Designing a nanobody against a PTS mannose-specific IIB component

The target was the PTS system mannose-specific IIB component from Chloroflexota.

Target sequence: MSVMHVRMDNRLIHGQILVSWNSHYKIDHLIVTNDKVANDPLQITLLKAVTPIGAKVSVLTVEDCVKYCLSPEAEKENIFVIAKMPEDGLELVERGLSIPVLNLGNQAFVRNSKKLSNTVFLTEDGVKALKKIHEKGIKITCRMMPTDAEGEFWPTIEKTFPEWTK

Starting nanobody, numbered sequentially along the chain: QVQLQESGGGLVQSGGSLRLSCAASRNISSFIFMGWYRQAPGNQRELVASIINSGRTNYVDSVKGRFTISRDIAENTVYLQMNSLNPEDTAVYYCKGNNVDGGRFLRYWGKGTQVTVSS

The two are predicted to dock like this:
Amino acid sequence: MSVMHVRMDNRLIHGQILVSWNSHYKIDHLIVTNDKVANDPLQITLLKAVTPIGAKVSVLTVEDCVKYCLSPEAEKENIFVIAKMPEDGLELVERGLSIPVLNLGNQAFVRNSKKLSNTVFLTEDGVKALKKIHEKGIKITCRMMPTDAEGEFWPTIEKTFPEWTK
Amino acid sequence: QVQLQESGGGLVQSGGSLRLSCAASRNISSFIFMGWYRQAPGNQRELVASIINSGRTNYVDSVKGRFTISRDIAENTVYLQMNSLNPEDTAVYYCKGNNVDGGRFLRYWGKGTQVTVSS
């Protein structure tokens, strides 16, 4: 398996953040994964056009992302995965992606979300997905930049949303 | 520099069992991922089973219920217990480890051990 990092960021590609992660890792292949995005040709075209690094870019359903990452072709690539939301991160793991850490990145405000931090708002479904990720023994970080602390963030999530983690 | 060395391969009859070992020259707890791969003649190398640093395991469908990956951190060793072997499991089995060192994503492969399952 050649996936270096999985980031959950609902902006998908944000230039300054991605350039920083590319400086930290050498990214050969950027995979954006979310089922709705992967079925929207306009979003695919825009994502490929705005990517500020020289990596190959794919926009895949979650199922196809995992299938590719487990394929022999993927073994020679340094793969960075961007999922849109925590539910996508859970599905990646449930479909067999073997990654020890999922990074909770930007999650913008939406209806029925609550604030975790200035850049992270979570819905009940998002928090329940993060709980399931945690219960599978996968570390959850909350890092915008590669220099941010790598500590387990689940205790903070649980404390912030006690009604949604029961 | 990390060296991985596989052992435990051999010839076994269909329905039999083998246990592969992958000894690491350095502490395996530093690996974010360790896995067993196999390559049959004329095929590409494929992932078979994996274990991450938390102890969580994953398997490809063709080996679920028959193969078990495990590790012994004190012995710096990862194992593959292979039960109910059939001739289609015949392949060279490779151990792989990944870590991040100084911001670099590093890959370490063993040299492989042959498993042959006779009908």

Every structure and outcome here reflects how a prediction model saw the interface, and none was measured in a laboratory.

1. The first design made the replacement R56E in CDR2 of the nanobody, and it was far inferior by the score to the starting sequence, our first template. R56 had rested against the target's K136 and I138, with its positive charge close to that of the lysine. On paper, a glutamate should turn that repulsion into attraction, yet the complex could no longer be placed with confidence. Perhaps the packing of the long arginine mattered more than its charge.

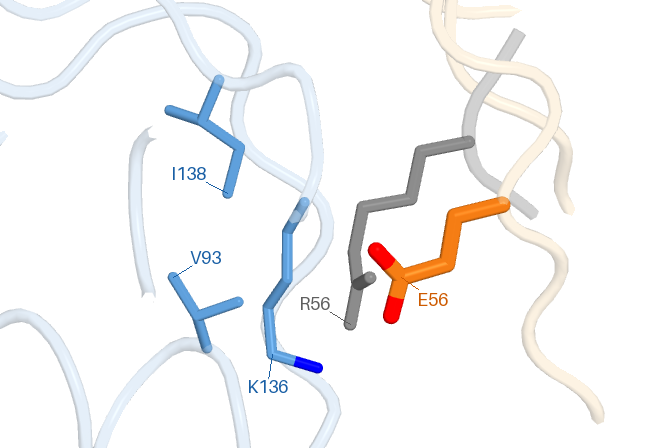
R56E beside target residues V93, K136 and I138, with the old side chain in gray, the new one in orange and the target's residues in blue. In every panel, a dashed line is a polar contact in that particular model; some don't hold up in repeat predictions, and the text doesn't count them.

2. The next design combined I52F and S54F in CDR2 with G103D in CDR3. It was expected to be a much weaker binder. In the template, I52 lay against the target's S98, I99 and P100, S54 made a hydrogen bond to the backbone of target G137, and G103 only grazed target H24 and Y25. No reliable pose emerged for the new sequence. Two added rings may have crowded CDR2, but we cannot divide the blame among three replacements.

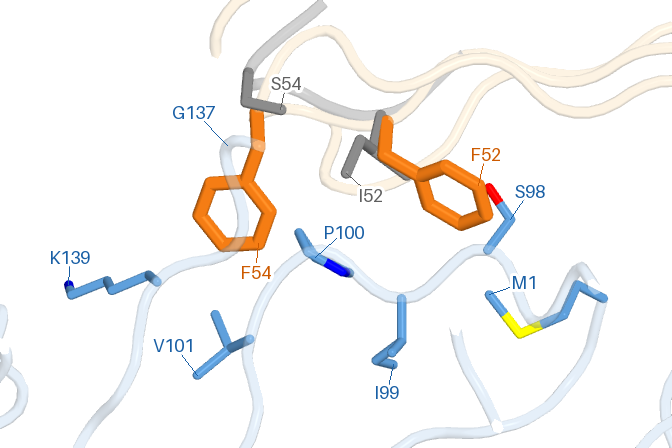
I52F and S54F laid onto the template's pose, near target residues S98, I99, P100 and G137.

3. With S54T and R56Y in CDR2 and R107N in CDR3, the design was again far inferior by the score, and its position on the target was uncertain. R107 had been hydrogen bonding to the target's S2 and N78 and to the backbone of its E75 and E77. Asparagine is probably too short to span that set of partners. The two CDR2 contact residues changed as well, however, so this remained a suspicion.

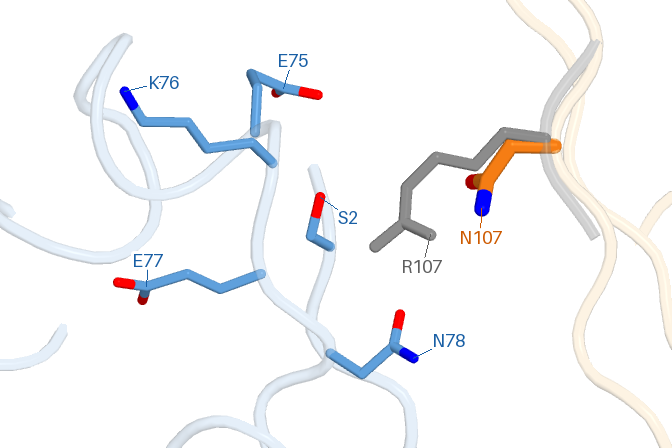
R107N laid onto the template's pose, with target residues S2, E75, E77 and N78.

4. Then came R56Y and N58Q in CDR2, together with L106Y in CDR3, giving a design expected to be a much stronger binder. Y56 packed against the target's V93 and K136, offering a neutral ring where there had been a like charge. N58 had hydrogen bonded to target S98; the longer Q58 bonded instead to the backbone of target V93, while staying against target G96. Position 106 had no consistent contact before or after. The CDR2 pair was the plausible source of the gain, although no replacement was tested alone. All three went forward in the new template.

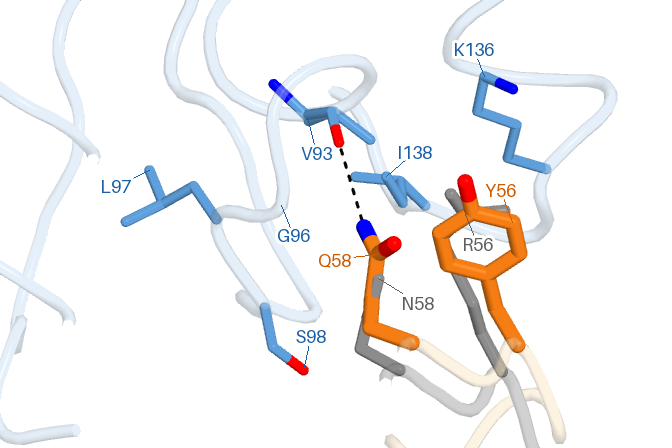
N58Q and R56Y among target residues V93, G96, S98 and K136.

5. I32F, in CDR1, left the design about level with the template by the score. Both isoleucine and phenylalanine lay against the target's P100, and the binder's Q58 picked up a contact with target S98. An aromatic ring can stack well on a proline, but here the extra bulk brought no evident benefit. The template kept I32.

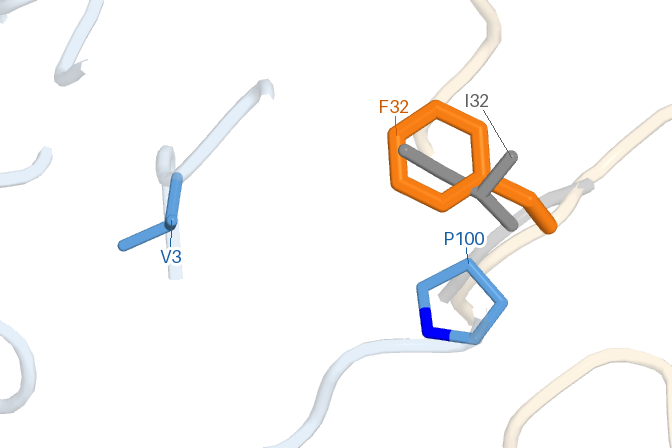
I32F next to target residues V3 and P100.

6. The replacement Q58L in CDR2 produced a design far inferior by the score. Leucine still touched the target's G96 and also reached its S98, but it had no amide with which to bond to the backbone of target V93. I would infer that this spot rewards a hydrogen bonding side chain, and that additional nonpolar contact was a poor substitute.

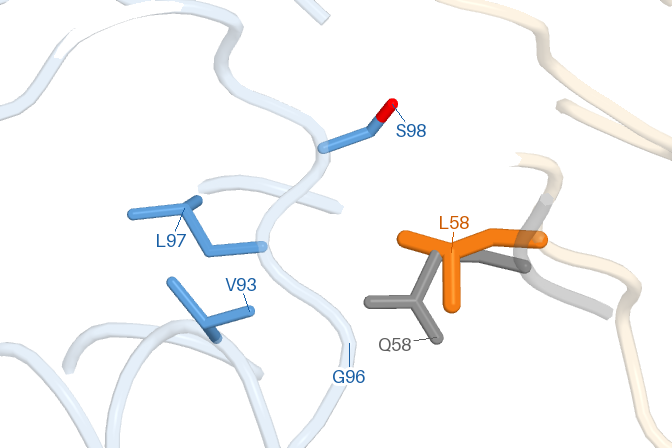
Q58L with target residues V93, G96, L97 and S98.

7. Two positions away, Y56N gave a design expected to bind much more weakly than the template. Asparagine made a hydrogen bond to the backbone of target K136, but gave up the tyrosine's packing against that residue and target V93. So a new hydrogen bond was no guarantee of progress. Taken with R56E, this suggested that position 56 needed a large side chain able to lie along the valine and the hydrocarbon stem of the lysine.

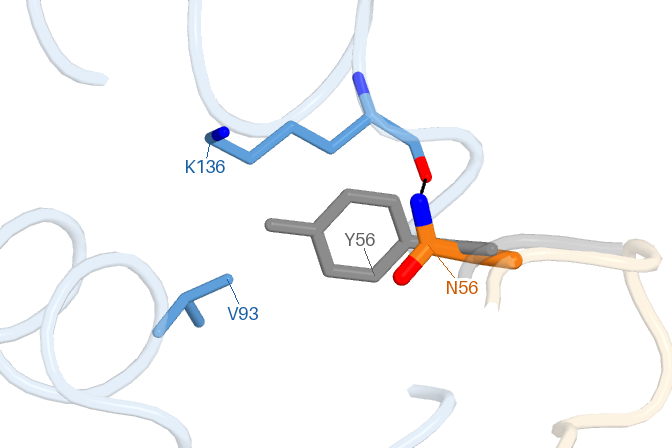
Y56N facing target residues V93 and K136.

8. Moving to CDR3, the design with V100P, G102D and G103L was far inferior by the score and had no dependable pose. These binder residues had done little directly: V100 brushed the target's Y25, G103 brushed its H24 and Y25, and G102 had no lasting partner. The contacts therefore did not explain the result. Adding a proline while removing two glycines restricts a backbone considerably, so the loop may have lost a shape it needed.

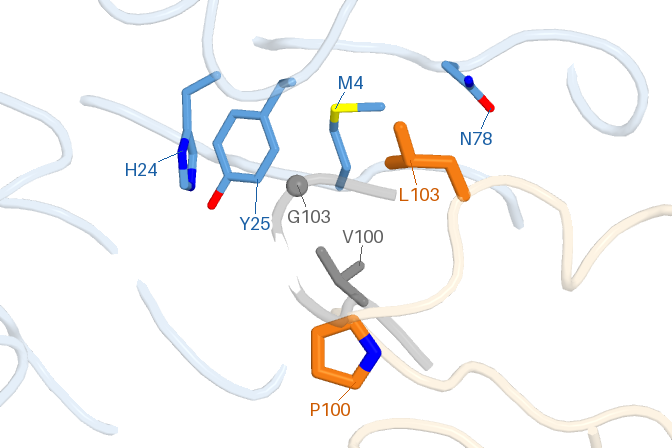
G103L and V100P laid onto the template's pose, near target residues M4, H24, Y25 and N78.

9. S54G and Q58N in CDR2, joined by R107H in CDR3, made for a much weaker binder in the prediction. Each replacement shortened a side chain that had been hydrogen bonding to the target: S54 to the backbone of G137, Q58 to that of V93, and R107 to the group around E75 and N78. The model could not settle on a placement, and the three effects could not be separated.

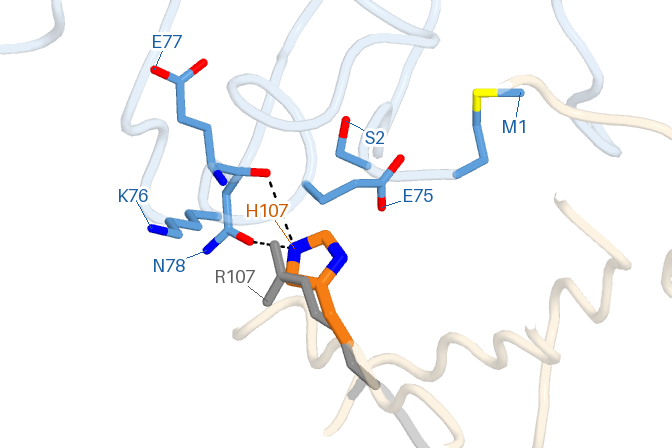
R107H with target residues S2, E75, E77 and N78.

10. S54D was then tried alone in CDR2, and by the score this design was far inferior. The serine had both nestled against the target's G137 and bonded to its backbone; with aspartate, there was no trustworthy pose. A small hydroxyl can donate a hydrogen bond at close quarters, whereas a carboxylate is larger, charged and normally only an acceptor. That difference may account for the loss, even with the positive K136 nearby on the target.

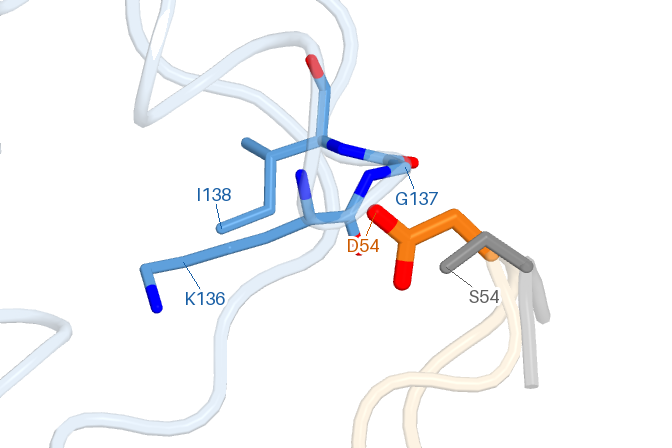
S54D laid onto the template's pose, beside target residues K136, G137 and I138.

11. The design carrying F105L in CDR3 was expected to be a stronger binder. Leucine packed against the same target residues as phenylalanine had, S2 and M4, so the identity of the partners did not explain the gain. One reading is that a smaller, flexible nonpolar side chain fitted more comfortably against the start of the target chain than a rigid ring. This design became the template.

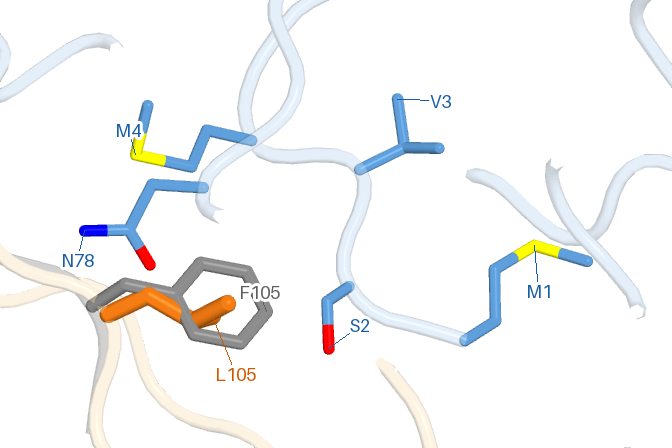
F105L against target residues M1, S2, V3 and M4.

12. N98G, also in CDR3, was far inferior by the score. The binder's N98 had hydrogen bonded to the backbone of target M1, and glycine kept no regular contact. The effects spread: the binder's K96 lost its own bond to the M1 backbone, and framework residue Y37 lost both its hydrogen bond and its packing with target E75. A new salt bridge from binder R107 to E75 did not compensate. The asparagine appeared to support a wider polar network around the target's N-terminus.

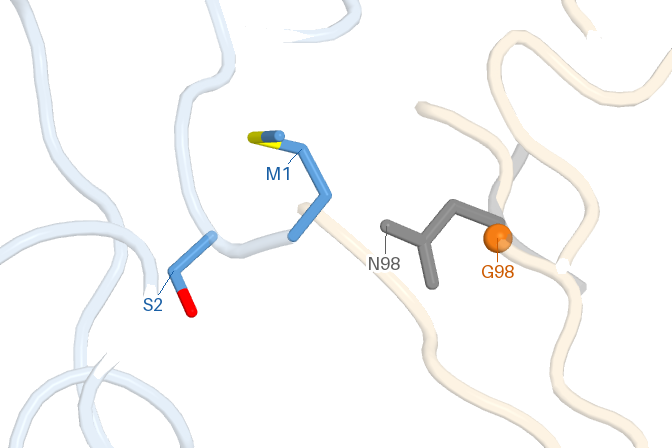
N98G near target residues M1 and S2.

13. The combination of Y56E and Q58N in CDR2 with R107F in CDR3 was expected to be a far weaker binder, and no convincing arrangement of the complex was found. In this template, Y56 covered the target's V93 and K136, Q58 bonded to the backbone of target V93 and L97, and R107 retained its polar partners. Phenylalanine has no side-chain groups to reproduce the arginine's hydrogen bonds, and the other two replacements reduced size and reach. Any or all could have contributed.

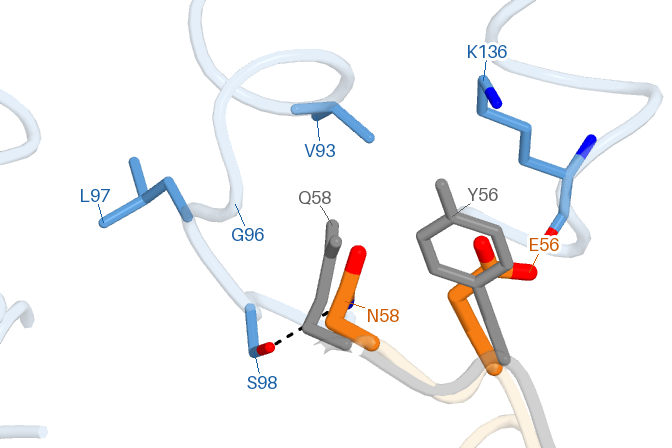
Q58N and Y56E with target residues V93, G96, L97 and K136.

14. With G103F alone in CDR3, the design was inferior by the score. The glycine had only skimmed the target's M4, H24, Y25 and K26, whereas phenylalanine packed against its H24, Y25 and P146. More contact thus came with a poorer outcome. The cost may have lain in the loop itself, since glycine allows backbone angles that other residues find difficult.

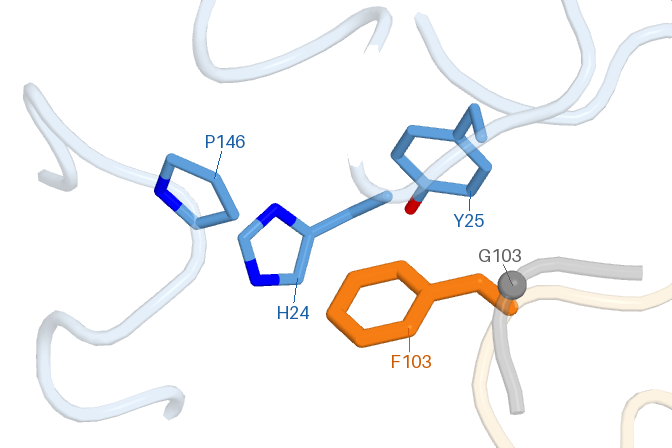
G103F against target residues H24, Y25 and P146.

15. R107H in CDR3, this time on its own, yielded a design expected to bind much more weakly. The arginine had tied together the target's S2, N78 and the backbone of E75 and E77; with histidine, the binding mode became uncertain. Histidine is shorter and has fewer donors than arginine, which probably left it unable to serve so many partners. This isolated a loss at position 107, consistent with the earlier combinations that put asparagine, histidine or phenylalanine there.

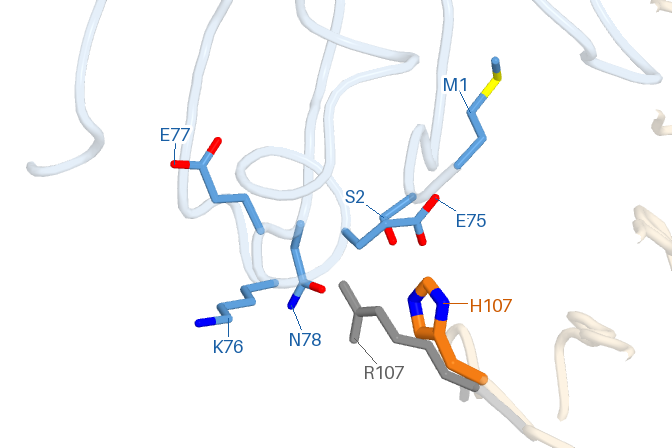
R107H laid onto the template's pose, among target residues S2, E75, E77 and N78.

16. Returning to position 105 in CDR3, L105Y proved far inferior by the score. Tyrosine kept the packing on target S2 and M4 and added a hydrogen bond to the backbone of target M1, but the binder's K96 lost its bond to that same backbone. The new group may have disturbed the existing network. Leucine had now outperformed both aromatic residues here, which supported the idea of limited room.

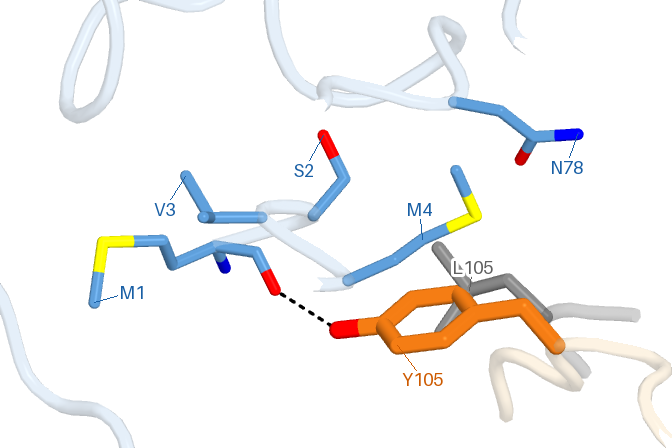
L105Y beside target residues M1, S2 and M4.

17. For G103P in CDR3, the expectation was a weaker binder. Proline made the same glancing contacts as glycine, with the target's M4, H24, Y25 and K26, yet the binder's K96 again lost its bond to the backbone of target M1. Since both proline and phenylalanine fell short of glycine, backbone freedom seemed the likeliest common explanation.

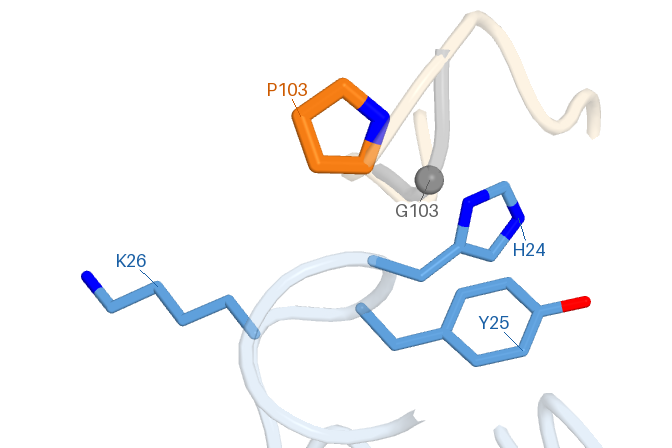
G103P near target residues H24, Y25 and K26.

18. The replacement I32S in CDR1 gave a design superior by the score. Serine lay against the target's P100 just as isoleucine had, so the contact offered no clear explanation. With phenylalanine making no difference earlier, this position apparently did not need a large hydrophobic group, and a small polar one may have suited its surroundings better. S32 was kept.

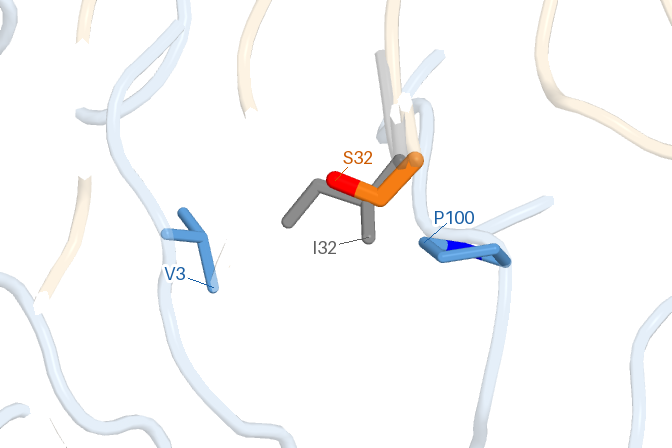
I32S next to target residues V3 and P100.

That design was the best overall, carrying I32S, R56Y, N58Q, F105L and L106Y. It had a confidently modelled interface and was expected to be a much stronger binder than the starting nanobody.

Final sequence: QVQLQESGGGLVQSGGSLRLSCAASRNISSFSFMGWYRQAPGNQRELVASIINSGYTQYVDSVKGRFTISRDIAENTVYLQMNSLNPEDTAVYYCKGNNVDGGRLYRYWGKGTQVTVSS

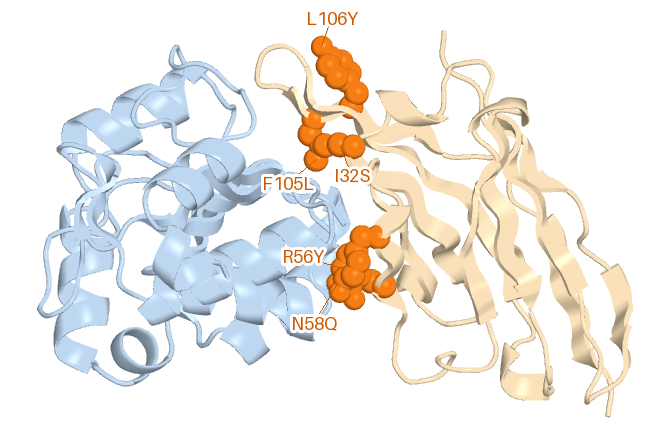
The whole final complex, with the target in pale blue, the binder in pale orange and the side chains that differ from the start as orange spheres.

So what did the predictions favor against this target? At its N-terminus and around its E75 and N78, they favored a polar network. The binder's Y37, K96 and N98 all bonded to the backbone of target M1, Y37 also bonded to target E75, and K96 formed a salt bridge with it. Binder position 107 called for the reach and multiple donors of arginine, and position 105 for a modest nonpolar side chain, leucine, against target S2 and M4.

Along the target's V93 to P100 and K136 to G137, the preferred binder had a large aromatic Y56, a glutamine at 58 reaching the target backbone, and a small serine at 54. Serine also served best of the residues tried at 32. The binder's F33, S50 and I52 met the target around S98, and its Q44 met target P72, though none of these four was varied alone.

The predictions argued against acidic residues at binder positions 54 and 56, a small side chain at 56, leucine at 58, rings at 105, and giving up N98, G103 or R107. Above all, they favored preserving the hydrogen bonds to the target's backbone, since a new contact seldom made up for disturbing an established one.